# Nanobody variants against the UPF0102 protein DEFDS_0180

The target was the bacterial UPF0102 protein DEFDS_0180, or possibly one domain of it, and the binder was a 119-residue nanobody.

Target sequence: MFNLGKIGENKASKFLQQKGYQIIEKNFKSKFGEIDIIAKKDNLIVFVEVKTRSSKNFGSGFESVDSRKIEKIIKTANYFISVKNLHDNLLRFDVISIDQGKITHIENAFTL

Starting nanobody: QLQLVESGGGLVQAGGSLRLSCTASGRTNAMGWFRQGPGKEREFVALISPDGSITYYADSVKGRFTISRDNAKNTLYLQMNSLKSEDTAVYYCAAFRYHEGLNAIYPYWGKGTRVTVSS

The site on the target combined a helical face from Ile70 to Ser82, a loop at His87 to Asn89, a largely hydrophobic strand from Leu90 to Phe93, and the tail ending in Leu112. Numbering is sequential along each chain and follows no antibody scheme. All structures and binding effects here came from computation, not measurement. Each trial was built on and compared with the best design so far, called the parent.

1. Y98L, L102I and P107A together were expected to weaken the complex greatly. In the parent's CDR3 loop, Leu102 rested on target Leu90, while Tyr98 grazed target Asn108 and Thr111, and Pro107 grazed target His87 and Asn89. The variant could not be placed reliably. Adding a β-branched residue and removing a proline may have altered the loop's shape.

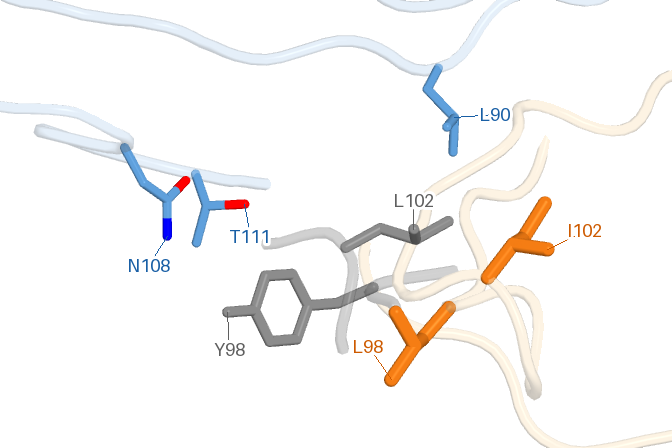
Y98L and L102I are overlaid on the parent's pose, with old side chains gray, new ones orange, and target Leu90, Asn108 and Thr111 blue. Throughout, dashed lines are the polar contacts of just the one model drawn; the text goes by what most predictions agree on, which may be fewer bonds.

2. Predicted binding of the A30Y, F96S variant was severely impaired. Ala30 in CDR1 and Phe96 in CDR3 had both met target Leu112, with Phe96 also reaching target Leu91. No dependable pose emerged, but serine would offer these leucines little nonpolar surface, and tyrosine might crowd the space that alanine had occupied.

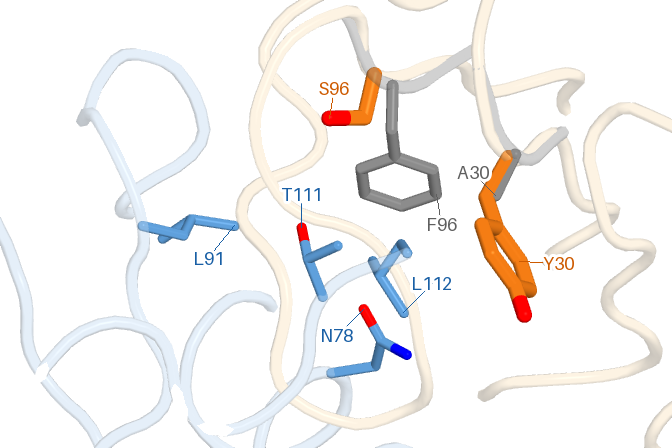
F96S and A30Y are laid onto the parent's pose beside target Asn78, Leu91, Thr111 and Leu112.

3. The N103P, P107I variant was predicted to bind far less tightly than the parent. Binder Asn103 had lain against target Asn108 and hydrogen-bonded to it, which a proline side chain cannot do. Adding one proline to CDR3 while removing another may also have redirected its backbone, although the modelled complex was too uncertain to tell.

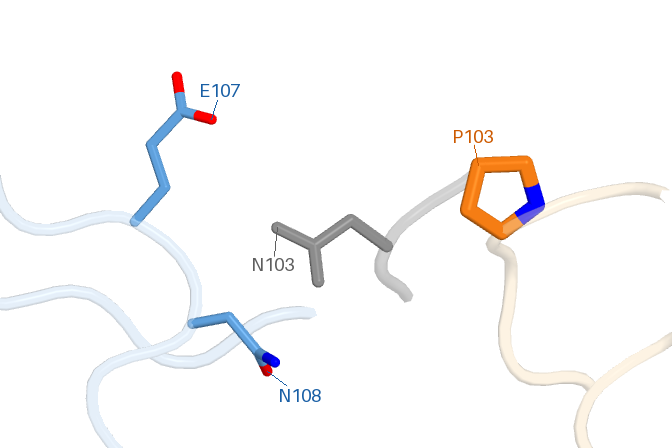
N103P is superimposed on the parent's pose near target Glu107 and Asn108.

4. With N103S and I105L swapped in, the nanobody came out as a much weaker binder in the prediction. Ile105 had formed a main-chain hydrogen bond with target Leu91 and nestled among target Leu91, Phe93 and Leu112. The variant found no convincing pose. Leucine's different branching may have fitted poorly, or serine may have been too short to reach target Asn108.

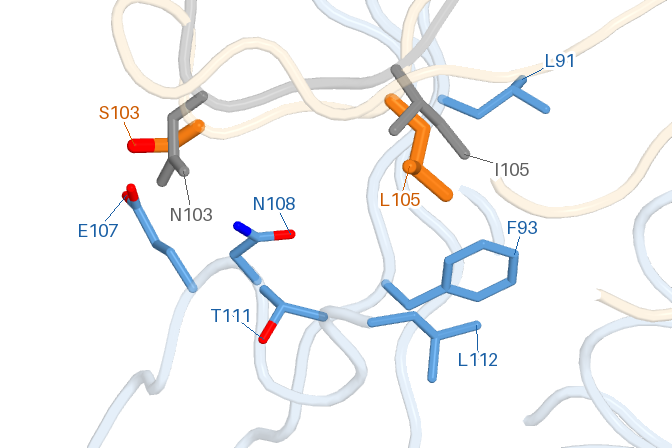
I105L and N103S are shown with target Leu91, Phe93, Asn108 and Leu112.

5. For A30L with Y106F, the computed consequence for complex formation was a large loss. Binder Ala30 had touched target Leu112, and Tyr106 had lain across target Asn89 and Leu90. The new contacts could not be assigned, so the extra bulk at 30 and the missing hydroxyl at 106 both remained possible causes.

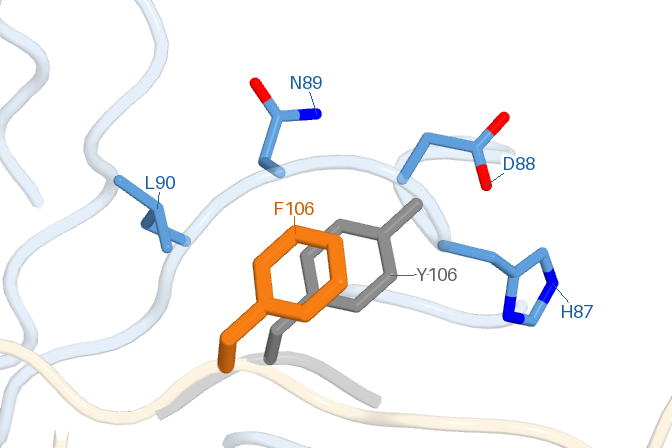
Y106F is shown beside target His87, Asp88, Asn89 and Leu90.

6. With Y106G and P107I built in, the target was predicted to find the nanobody a far looser partner. The original pair had faced the target between His87 and Leu90, and the variant had no well-defined placement. Replacing a ring with glycine while removing the neighbouring proline plausibly cost both packing and loop rigidity.

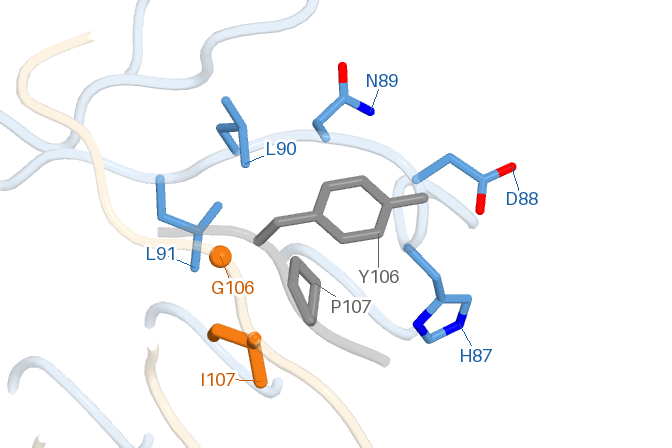
Y106G and P107I appear along target His87 to Leu91.

7. F96Y with G101D was expected to strengthen the complex greatly, and this variant became the parent. Binder Tyr96 stayed against target Leu112 but lost phenylalanine's contact with target Leu91, while neither residue at 101 engaged the target steadily. These contacts did not explain the gain. The added hydroxyl, or a less flexible loop without glycine, may have contributed.

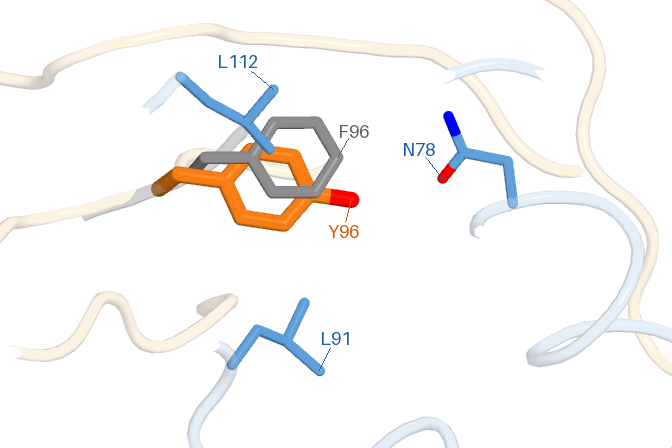
F96Y is shown among target Asn78, Leu91 and Leu112.

8. In modelled binding, the L47W, Y96L variant was badly impaired. Binder Leu47, at the base of CDR2, and Tyr96 had both leaned on target Leu112. No trustworthy pose was obtained. Tryptophan may have overfilled this nonpolar cluster, or leucine may have been a poor substitute for a flat ring at 96.

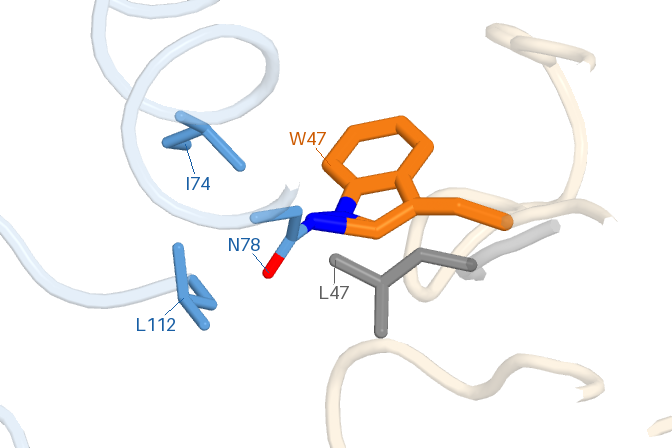
L47W is shown with target Ile74, Asn78 and Leu112.

9. The D101E, Y106K variant was predicted to bind more tightly than the parent, and both changes were carried forward. Tyr106 had hydrogen-bonded to target Asp88 and covered Asp88 to Leu90, whereas Lys106 touched only Leu90. Binder position 101 still made no lasting contact. Elsewhere, binder Tyr96 gained packing with target Leu91, as did Ile105 with target Phe93, and Asn103 moved its hydrogen bond from target Asn108 to Glu107. A flexible lysine may have let CDR3 settle better, though its effect was not separated from that of Glu101.

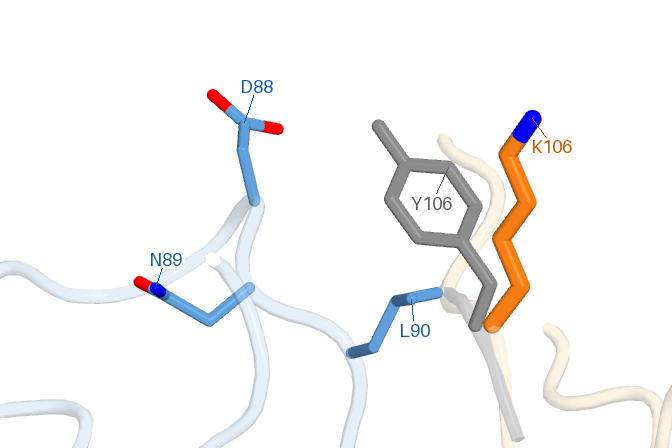
Y106K is shown next to target Asp88, Asn89 and Leu90.

10. Swapping in Y96F and N103P left a much weaker predicted binder. Phe96 kept target Leu112 but lost Leu91, and Pro103 gave up the hydrogen bond to target Glu107 for packing against Asn108. Among other shifts, binder Leu102 left target Leu90 as binder His99 moved onto it. The lost hydroxyl, the lost hydrogen bond or proline's backbone constraint could each have mattered.

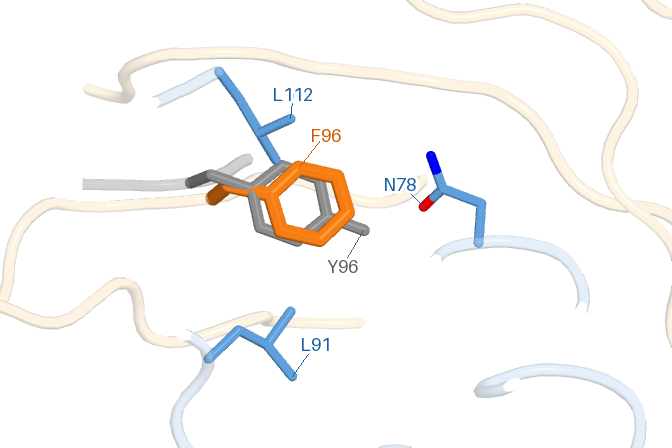
Y96F appears with target Asn78, Leu91 and Leu112.

11. The computed effect of Y56N and N103Y on complex formation was a heavy loss. Binder Tyr56, just past CDR2, had lain on Glu71 and Ile74 of the target helix, while Asn103 had bonded to target Glu107. The variant's position was unresolved. Asparagine would probably cover less of the helix, and tyrosine might be too long to preserve the bond at 103.

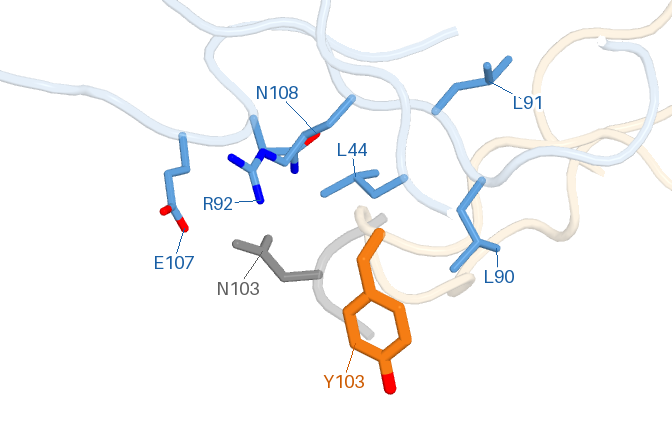
N103Y is overlaid on the parent's pose near target Leu90, Arg92, Glu107 and Asn108.

12. Once A104M and I105V were introduced, the nanobody was modelled as a much looser partner. Met104 retained alanine's contact with target Leu90 and also reached Leu44. Val105 kept the main-chain bond to target Leu91 but lost isoleucine's packing with Leu91, Phe93, Thr111 and Leu112. Binder Leu102 also left target Leu90, and Asn103 switched back to target Asn108. The shorter side chain at 105 was a plausible cause, although methionine may have displaced the loop too.

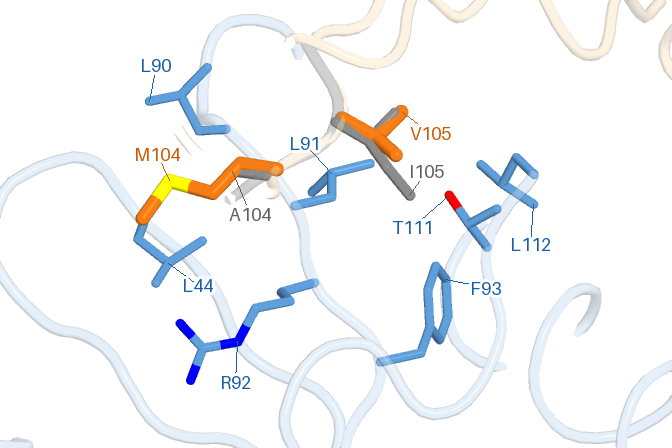
I105V and A104M are shown with target Leu44, Leu90, Leu91, Phe93 and Leu112.

13. Y56N, Y98S and A104W were expected to weaken the complex sharply. In the parent, Tyr56 had covered target Glu71 and Ile74, Tyr98 had brushed target Asn108, and Ala104 had sat against target Leu90. With no reliable pose, the loss of aromatic surface could not be distinguished from possible crowding by tryptophan.

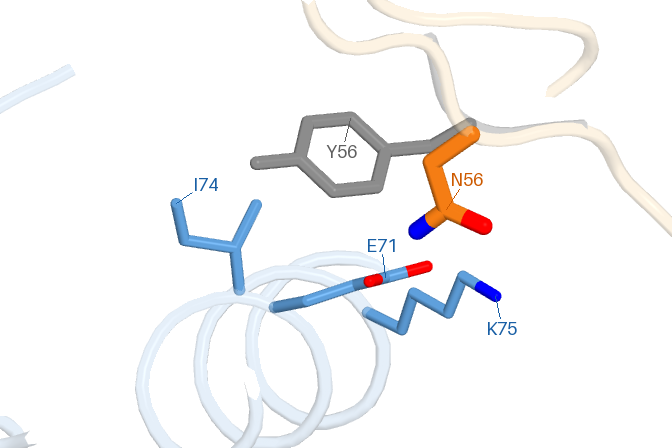
Y56N is laid onto the parent's pose beside target Glu71, Ile74 and Lys75.

14. Computed binding of the Y56N, L102Y, N103Y variant was greatly impaired. The parent's residues had contacted the target's helix, Leu90 and Glu107, respectively, and their replacements could not be located with confidence. Adding a larger ring at 102 thus failed to rescue the pair of changes from trial 11.

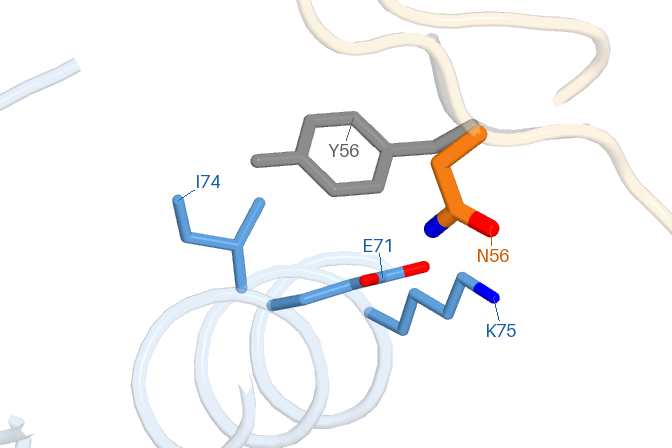
Y56N is superimposed on the parent's pose with target Glu71, Ile74 and Lys75.

15. The A30F, P107L variant was predicted to bind much less tightly than the parent. Phe30 still met target Leu112, but binder Pro50 no longer did. Pro107 had fitted against target Asp88 and Asn89, whereas leucine only skimmed His87. A new hydrogen bond from binder Tyr96 to target Asn78 apparently did not compensate. Crowding around target Leu112 or a slacker CDR3 could have been responsible.

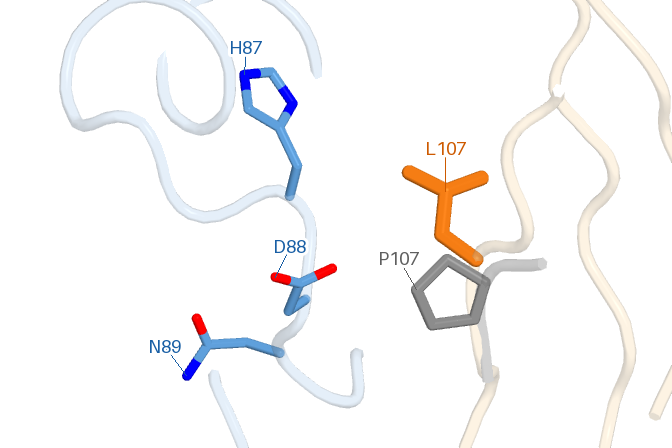
P107L is shown beside target His87, Asp88 and Asn89.

16. Swapping in A30S, P50E and H99L gave a stronger predicted binder, which became the parent. Ser30 preserved alanine's packing with target Leu112 and added a hydrogen bond to its backbone. Glu50 lost proline's contact with that leucine while binder Leu47 gained one, and position 99 had no steady partner before or after. Binder Phe34 and Tyr96 lost contact with target His87 and Leu91, respectively. Serine's small polar group seemed well suited to the target's tail, but no variant tested it alone.

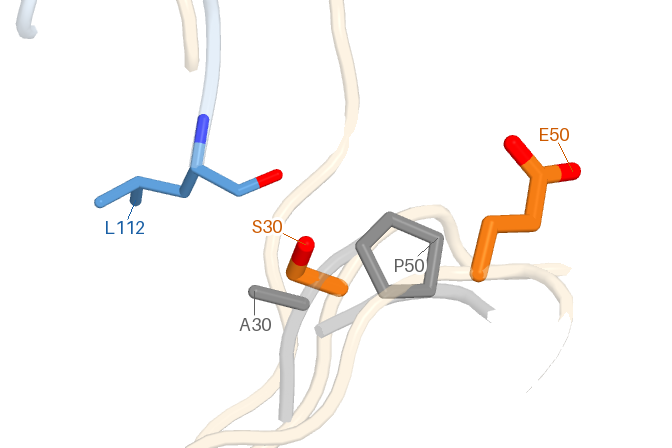
A30S and P50E are shown with target Leu112.

17. For Y96S with K106D, the predicted result was a large loss in complex formation. Binder Tyr96 and Lys106 had rested on target Leu112 and Leu90, respectively, and the variant adopted no credible pose. Both replacements offered less nonpolar surface, and aspartate may also have been repelled by target Asp88.

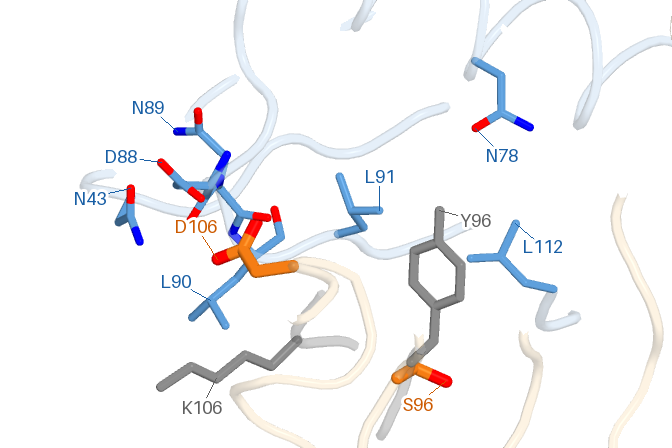
Y96S and K106D are overlaid on the parent's pose near target Asn78, Asp88, Leu90 and Leu112.

18. With Y56F, A104V and I105V built in, the target was expected to find the nanobody a far looser partner. Phe56 preserved the contacts with target Glu71 and Ile74, and Val104 reached target Leu44 as well as Leu90. Val105 held its main-chain bond and packing with target Leu91 but lost Phe93, Thr111 and Leu112. Binder Asp59 gained a salt bridge to target Lys75, while Asn103 lost its bond to target Glu107. As in trial 12, extra reach at 104 seemed not to offset thinner packing at 105.

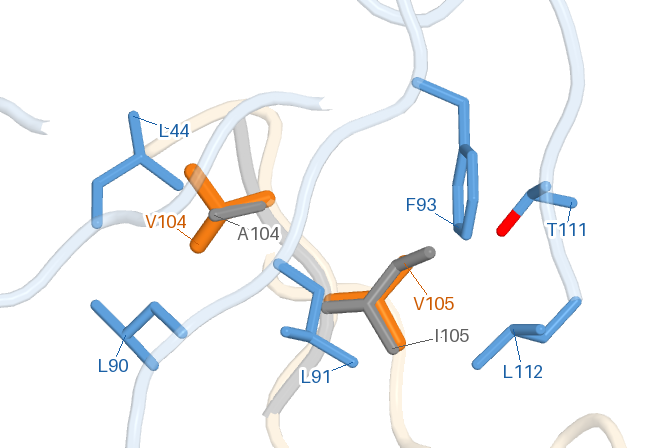
I105V and A104V appear with target Leu44, Leu90, Leu91, Phe93, Thr111 and Leu112.

The best design overall came from trial 16 and was predicted to bind far better than the starting nanobody. It differed from the start by A30S, P50E, F96Y, H99L, G101E and Y106K, and its interface was modelled with confidence.

Final nanobody: QLQLVESGGGLVQAGGSLRLSCTASGRTNSMGWFRQGPGKEREFVALISEDGSITYYADSVKGRFTISRDNAKNTLYLQMNSLKSEDTAVYYCAAYRYLEELNAIKPYWGKGTRVTVSS

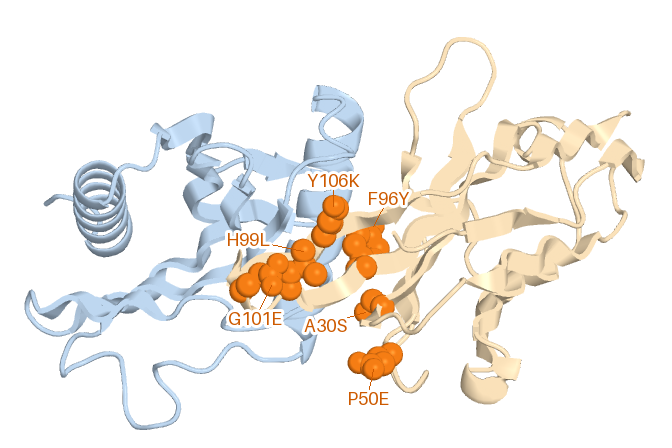
The whole final complex is shown with the target pale blue, the binder pale orange, and side chains that differ from the start as orange spheres.

Taken together, the predictions favored a CDR3 laid along the target's hydrophobic strand. At its centre, binder Ile105 bonded to the backbone of target Leu91 and filled the space among Leu91, Phe93, Thr111 and Leu112. Binder Leu102, a small Ala104 and Lys106 surrounded target Leu90, with a polar Asn103 reaching target Glu107 and a rigid Pro107 against target Asp88 and Asn89. Around target Leu112, the preferred binder residues were Tyr96, Leu47 and a small hydrogen-bonding serine at 30. On the flanks, the binder's aromatic Tyr56, Phe34 and Phe44 covered the target helix, Tyr57 and Arg42 hydrogen-bonded to it, and Trp109 held target His87.

The predictions disfavored variants with bulky residues at binder positions 30 or 104, tryptophan at 47, no ring at 56 or 96, glycine or aspartate at 106, or replacements for Leu102, Asn103, Ile105 or Pro107. Every trial combined changes, so these preferences remained inferences. Even so, they pointed to preserving the close fit around the target's leucines, since no variant that enlarged a binder alanine into a bigger hydrophobic residue improved predicted binding.